# Antibody Fv substitutions against a KTSC domain-containing protein

The target was a KTSC domain-containing protein from a Verrucomicrobiota bacterium.

Target sequence: MPRQKVTSSDIASIGYDEASGTLEIEFHATGLYRYFSVPRTVYDDLLATPSPGKFFRQNIKGKFAWEKVSSP

Starting heavy (HC) and light (LC) chains, each numbered sequentially: VH: QVQLQQSGPELVRPGASVKISCKASGYTFTSYAMNWVKQRPGQGLEWIGWIAPLNGHTKYNEKFKGKATLTVDKSSSTAFMQLSSLTSEDSAVYFCATSDTHDLEYWGQGTTVTVSS VL: DIVMTQAAFSNPVTLGTSASISCRSSKSVEDDFGINDVYWYLQRPGQSPQLLIYRASNRASGVPDRFSGSGSGTDFALRISRVEAEDVGVYYCGQYYEYPFTFGTGTKLELK

Here is the predicted structure of the unmutated complex.
């Protein structure tokens, strides 16, 4: 899955596959995670925010099924 | 308003299989994973696994691999769990649960499975 | 697997007084953002679990403010001020920090 680099102290890159609803977030500290059944609008808002780490904590953490893919 | 309606109670023989359903309404079914949880009499809650309805991706508690199989029918907004090779240890109440704002916020009413000879 | 430990019964309380229910995890459930992935549920007889507290200290929508959660790392508590008859049931803590998700065996709220 292609990912875009973002400017954030917490997040290195973000990718989304609309067909599967799968969001990938690469965290600087903890590595790559996948989040499942994520609406496209959540991805669009995550990309648009000036603070991706804050958006993640408020809108994604604890709301979607997830899997750790790899460590840093 | 989110509602999860589960199928009715099941009385089954050892060695058989059973498939229970969880029909979702009040939210976009493909937007959140459906979780399944087992509750035995006198015991707590055990997480079985989840299924992501959009693509059918699953994650299982290792304890339930080979016992439980999770599927969905997107057109009816219904999740299913099949339990195979039933024993008395499988007698329990089984819940489906999903989130709108938090993981496992909304729960079905439960389906009682009784394995008896 | 992370073991969540609860006592089977609360300390007995009188209606209108406070109750406290403890939960301990076998390892830290605090993530790198300082979020504790502990959830509290109430199950009344014959009912499904009802979410009370998410992420250790946040009340779920519609939950009265007499319910509060606290703790971090491995030690967590649910406090109920002014216990009412409708608060009777079994309280579960659960962790969603790592797979498999695990729950305590439940604490029954005991009234005098």

Every structure and binding outcome here came from computation, not measurement.

## The LC loops and the HC CDR3 backbone

In round 1, HC p.Thr30Arg / LC p.Phe33Tyr / LC p.Phe101Gly was predicted to strongly disfavor binding. LC Phe33 had packed against target Asp10, Phe27, Phe56 and Arg57, while the other two residues only grazed the target. The variant could not be placed reliably, so the cause was unclear.

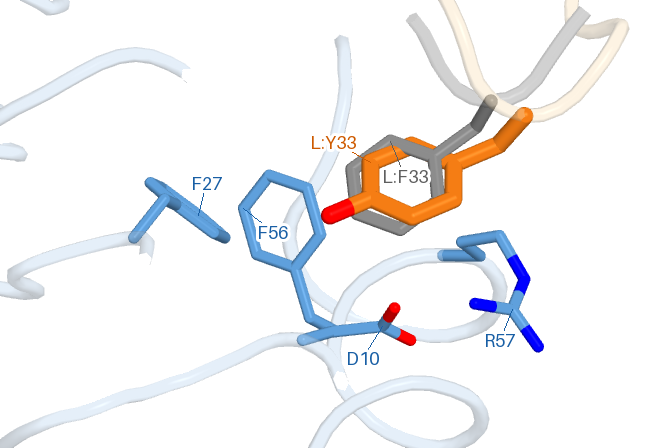
LC p.Phe33Tyr near target Asp10, Phe27, Phe56 and Arg57, with the old side chain gray, the new one orange and target residues blue. Only one of the repeated predictions is pictured each time, with dashes for its possible hydrogen bonds; the text counts only contacts that most of the models share.

Round 2 tried HC p.Ser99Ala / HC p.His102Ser / LC p.Tyr99Leu, and of the two, the starting design was by far the better predicted binder. HC Ser99 had hydrogen-bonded to the backbone of target Lys63, and LC Tyr99 had both packed on target Trp66 and bonded to its backbone. No dependable complex emerged to show which change mattered.

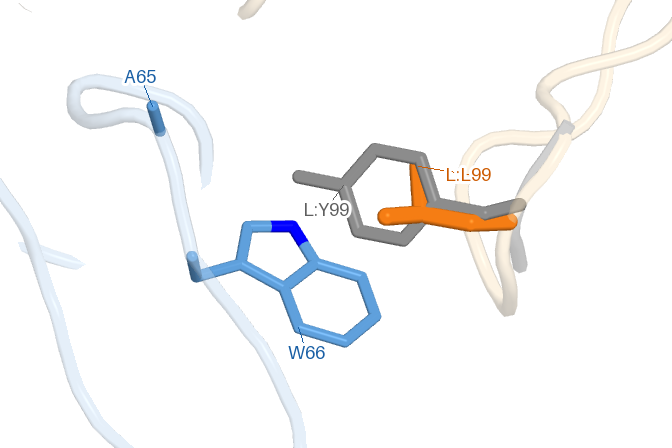
LC p.Tyr99Leu near target Ala65 and Trp66.

In round 3, one would have expected HC p.Asp100Leu / HC p.Asp103Thr / LC p.Asp32Leu to bind more tightly, and it became the best design so far. HC Thr103 kept the main-chain hydrogen bond with target Gly62 and added a bond to that residue's backbone, a natural job for a small hydroxyl side chain. HC Leu100 brushed target Lys63, and LC Leu32 lay against target Thr30 as the aspartate had. Shedding charges that formed no salt bridges may also have helped.

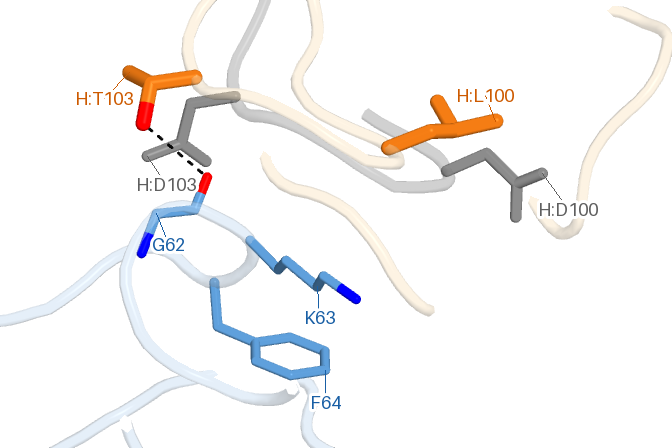
HC p.Asp103Thr and HC p.Asp100Leu near target Gly62, Lys63 and Phe64.

With HC p.Trp50Leu / HC p.Ser99Asp in round 4, the modelled grip was far worse. HC Trp50 had covered target Phe36 and Ala65, whereas HC Ser99 now made only glancing contact. Leucine offers less hydrophobic surface, but the variant's position was too uncertain to confirm that explanation.

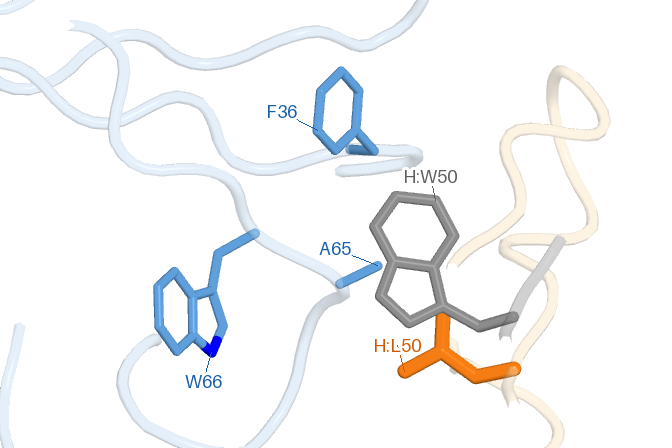
HC p.Trp50Leu near target Phe36, Ala65 and Trp66.

Round 5 set HC p.Thr30Leu / HC p.Trp50Val / LC p.Phe33Lys against the best design so far, and its predicted binding was much weaker. It gave no trustworthy pose. Removing the rings that had rested on target Phe36 and on Phe27 and Phe56 was a plausible cause.

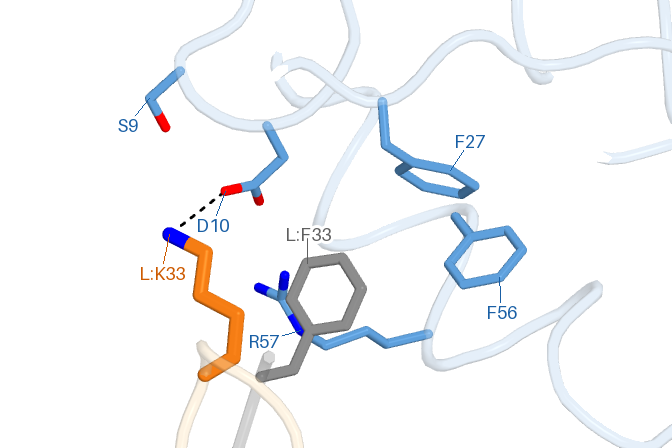
LC p.Phe33Lys near target Asp10, Phe27, Phe56 and Arg57.

When HC p.Thr103Tyr / LC p.Leu32Asn / LC p.Asp37Gln was introduced in round 6, predicted binding was greatly weakened. It put a bulky ring at the position bonded to target Gly62 and neutralized LC Asp37, a salt-bridge partner of target Lys61. Either could have hurt, but the complex could not be modelled with confidence.

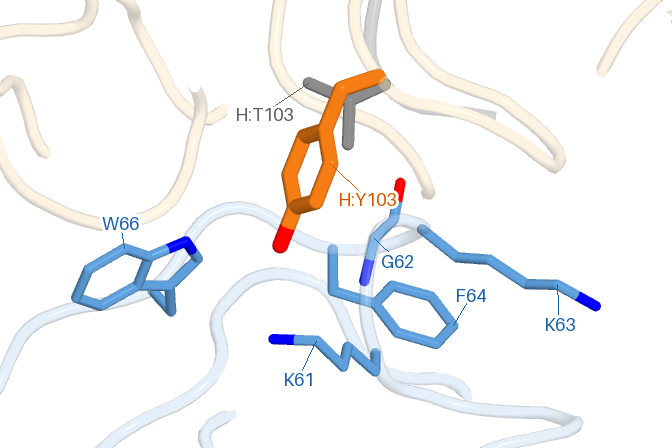
HC p.Thr103Tyr, overlaid on the earlier pose, near target Lys61, Gly62, Lys63 and Phe64.

## HC CDR1, HC CDR2 and the Gly62 contact

In round 7, HC p.Leu54Tyr / LC p.Tyr97His was predicted to favor binding and was carried forward. HC Leu54 had packed only on target Ser20. The tyrosine spread across target Ser20, Gly21 and Ser37 and hydrogen-bonded to the Glu18 backbone, as suits a flat ring with a polar tip. LC position 97 skimmed target Trp66 before and after, so the HC change was the likelier contributor.

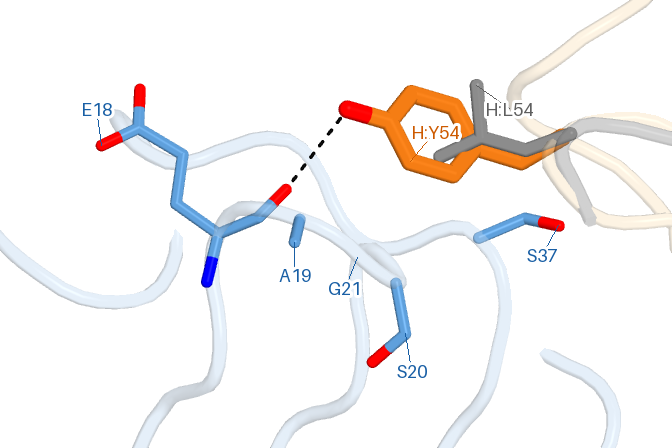
HC p.Leu54Tyr near target Glu18, Ser20, Gly21 and Ser37.

Between round 8's HC p.Tyr32Gly / HC p.Thr103Asn / LC p.Phe33Arg and the best design so far, the latter was much the better predicted binder. The variant gave up the HC Tyr32 ring against target Lys63 and the LC Phe33 ring, and altered the partner of target Gly62. Without a credible pose, these effects could not be separated.

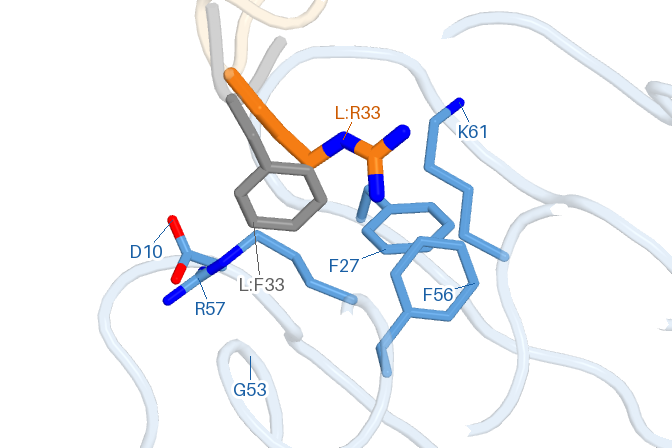
LC p.Phe33Arg, overlaid on the earlier pose, near target Asp10, Phe27, Phe56 and Arg57.

Round 9's HC p.Thr103Pro would have been expected to bind far more weakly. Proline still touched target Gly62, but the hydrogen bonds were gone, and LC Arg55 stopped packing on target Lys61. Proline has neither a backbone NH nor a hydroxyl, so this lone substitution suggested that hydrogen bonding mattered here, although a stiffer loop may have contributed.

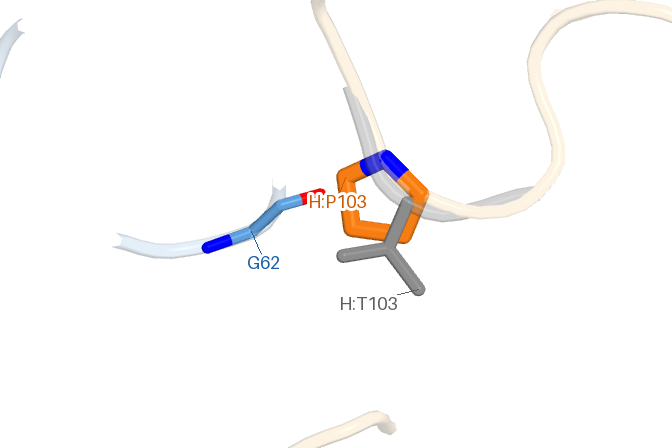
HC p.Thr103Pro near target Gly62.

With HC p.Thr30Ile / HC p.Ser31Asn / LC p.Glu30Val in round 10, the modelled grip improved, and all three were kept. HC position 30 retained its backbone hydrogen bond to target Ser37. HC Asn31 settled against target Pro39, which serine had only grazed, perhaps thanks to its longer reach. LC position 30 had no consistent contact either way.

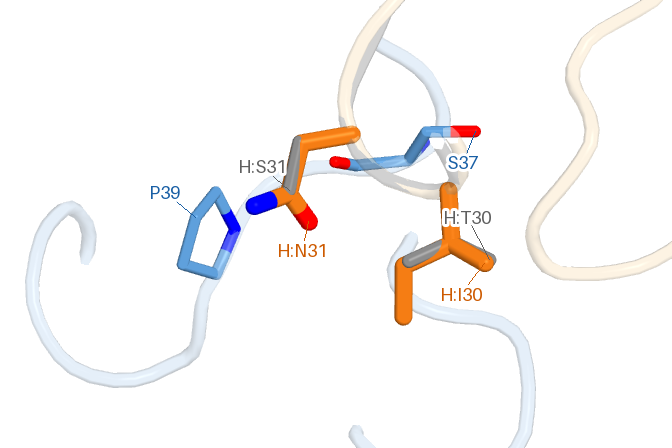
HC p.Ser31Asn and HC p.Thr30Ile near target Ser37 and Pro39.

Round 11 compared HC p.Trp50Gln / LC p.Leu32Ala with the best design so far, and the variant was predicted to bind much more weakly. HC Gln50 reached target Ala65 but not Phe36, and LC Ala32 lost the leucine's packing on target Phe27 and Ala29. Both losses suggested too little hydrophobic bulk. The main-chain bond from HC Thr103 to target Gly62 and the salt bridge from HC Lys59 to target Glu67 also disappeared, despite some new LC packing.

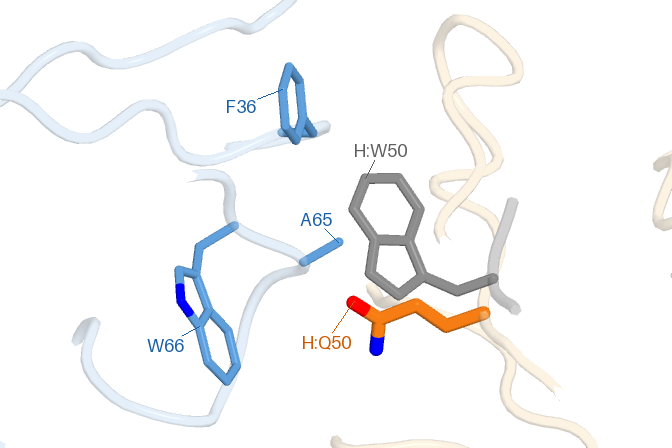
HC p.Trp50Gln near target Phe36, Ala65 and Trp66.

When HC p.Asn31Phe / LC p.Asp31Glu / LC p.Tyr99Thr went in for round 12, computed binding fell sharply. HC Phe31 still packed on target Pro39, and LC Glu31 still paired with target Lys61. The short LC Thr99, however, lost the hydrogen bond and most of the contact with target Trp66, making it the leading suspect. The HC Lys59 salt bridge and LC Leu32's contact with target Ala29 also went.

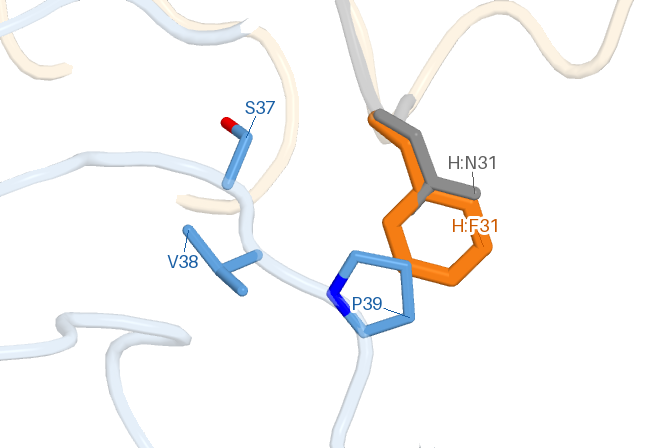
HC p.Asn31Phe near target Ser37, Val38 and Pro39.

In round 13, HC p.Asn55Ala was predicted to favor binding and was adopted. Asparagine had hydrogen-bonded to the backbone of target Ser20, whereas alanine simply packed against that residue. A methyl group may have fitted more easily, and a surface hydrogen bond can be worth little because water competes for it.

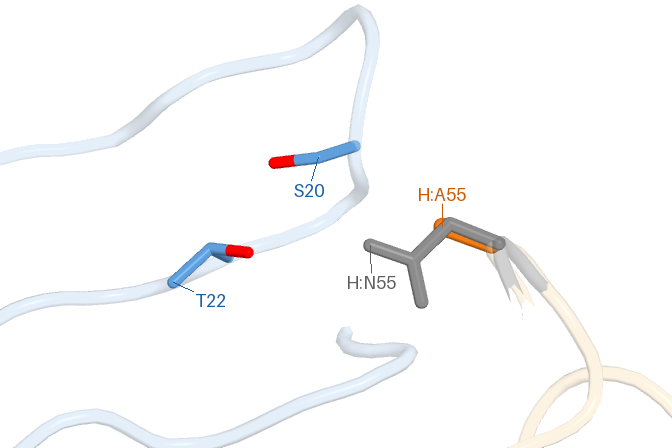
HC p.Asn55Ala near target Ser20 and Thr22.

## The patches around target Phe27, Trp66 and Glu67

Of round 14's HC p.Ser99Gln / LC p.Phe33Arg and the best design so far, the variant was the poorer predicted binder. HC Gln99 gained a hydrogen bond to the target Phe64 backbone, and LC Arg33 bonded to target Ser9 and formed a salt bridge with Asp10. But the arginine lost the packing on target Phe27, Gly53 and Phe56 and sat near the like charge of Arg57. LC Leu32 also left target Phe27. The polar gains apparently did not repay the lost hydrophobic contact.

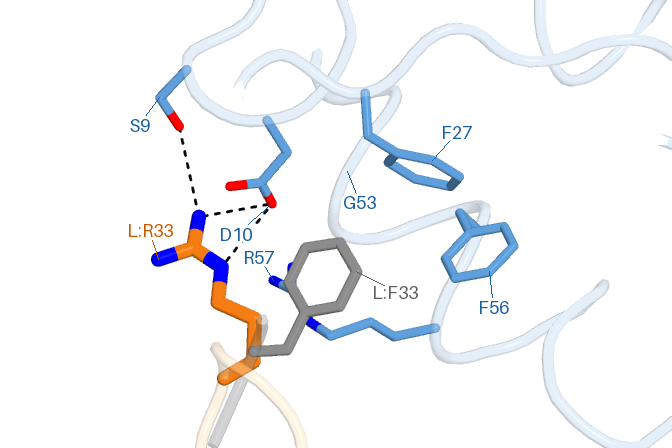
LC p.Phe33Arg near target Ser9, Asp10, Phe27, Phe56 and Arg57.

Round 15's HC p.Lys59Tyr would have been expected to bind about as tightly as the best design so far, and it was not kept. The salt bridge with target Glu67 gave way to packing on the same residue, and HC Thr101 lost its backbone hydrogen bond to target Lys63. Neither bond therefore looked essential.

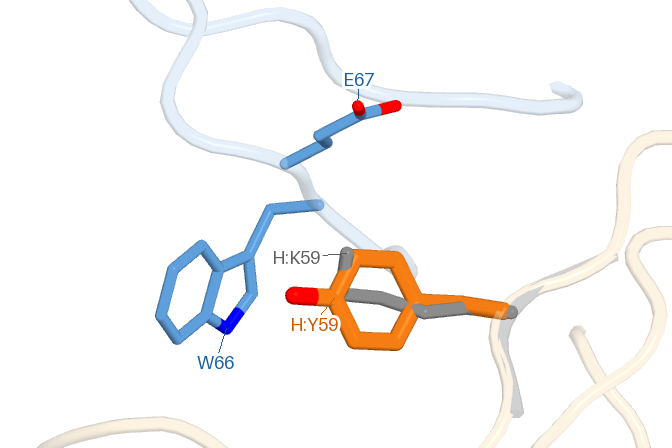
HC p.Lys59Tyr near target Trp66 and Glu67.

With HC p.Tyr54Phe / LC p.Phe33Trp / LC p.Tyr99Lys in round 16, the predicted grip was far worse. HC Phe54 kept its packing but, lacking a hydroxyl, lost the bond to target Glu18. LC Trp33 gained a hydrogen bond to target Asp10 and lost contact with Gly53, while LC Lys99 preserved the contacts with target Trp66. These modest changes did not fully explain so large a drop.

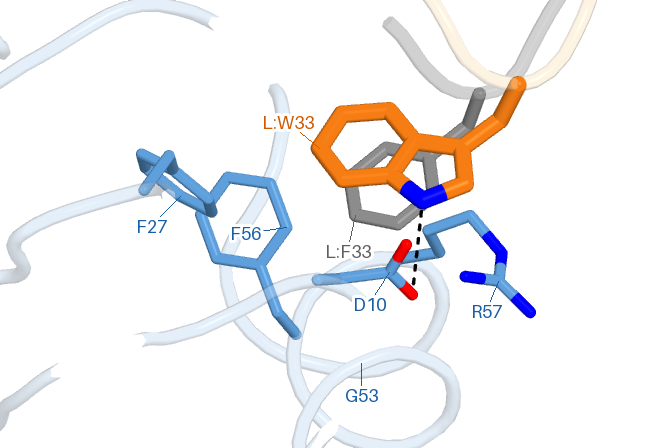
LC p.Phe33Trp near target Asp10, Phe27, Gly53, Phe56 and Arg57.

In round 17, HC p.His57Arg / HC p.Leu100Asp / LC p.Tyr99Pro was predicted to bind more weakly than the best design so far. HC Arg57 stayed on target Phe36 and added a salt bridge with Glu67. However, LC Pro99 lost the hydrogen bond to target Trp66, and HC Ala55 no longer packed on target Ser20. HC Asp100 restored a charge removed in round 3 while still only brushing target Lys63. Any of these may have outweighed the new bridge.

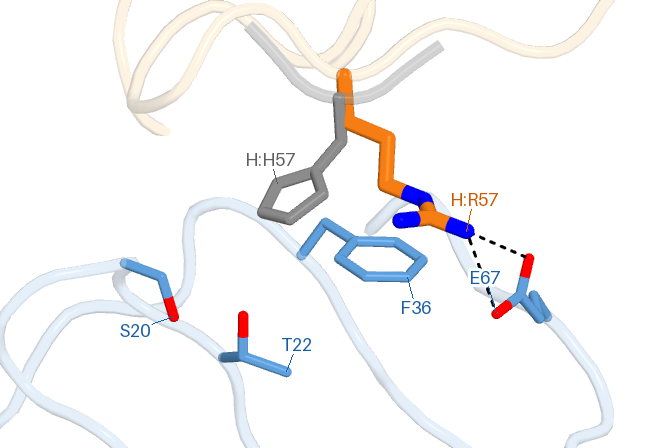
HC p.His57Arg near target Ser20, Thr22, Phe36 and Glu67.

## The whole interface

The best design overall came from round 13 and included the substitutions from rounds 3, 7 and 10. Its interface was confidently modelled, and its predicted binding was far better than that of the starting design.

Final sequences: VH: QVQLQQSGPELVRPGASVKISCKASGYTFINYAMNWVKQRPGQGLEWIGWIAPYAGHTKYNEKFKGKATLTVDKSSSTAFMQLSSLTSEDSAVYFCATSLTHTLEYWGQGTTVTVSS VL: DIVMTQAAFSNPVTLGTSASISCRSSKSVVDLFGINDVYWYLQRPGQSPQLLIYRASNRASGVPDRFSGSGSGTDFALRISRVEAEDVGVYYCGQYHEYPFTFGTGTKLELK

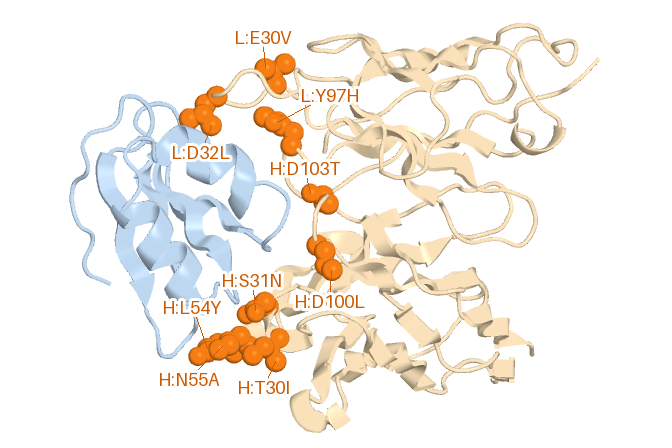
The final complex, with the target pale blue, the binder pale orange and side chains that differ from the start as orange spheres.

The predictions favored hydrophobic cover on the target's aromatic residues: HC Trp50 on Phe36, LC Phe33 and Leu32 around Phe27 and Phe56, and LC Tyr99 on Trp66. Every variant replacing one of these fared worse, though always alongside other substitutions.

They also favored hydrogen bonds to exposed target backbone, from a small, polar HC Thr103 at Gly62 and from the hydroxyl-tipped ring of HC Tyr54 at Glu18. Beside target Ser20, a small alanine was preferred to asparagine at HC position 55, and HC Ile30 and Asn31 lined target Ser37 and Pro39. Acidic LC Asp31 and Asp37 remained paired with target Lys61, while HC position 59 accepted lysine or tyrosine beside target Glu67.

The predictions argued against proline at HC position 103, against shrinking the hydrophobic anchors, and against trading aromatic packing for a salt bridge.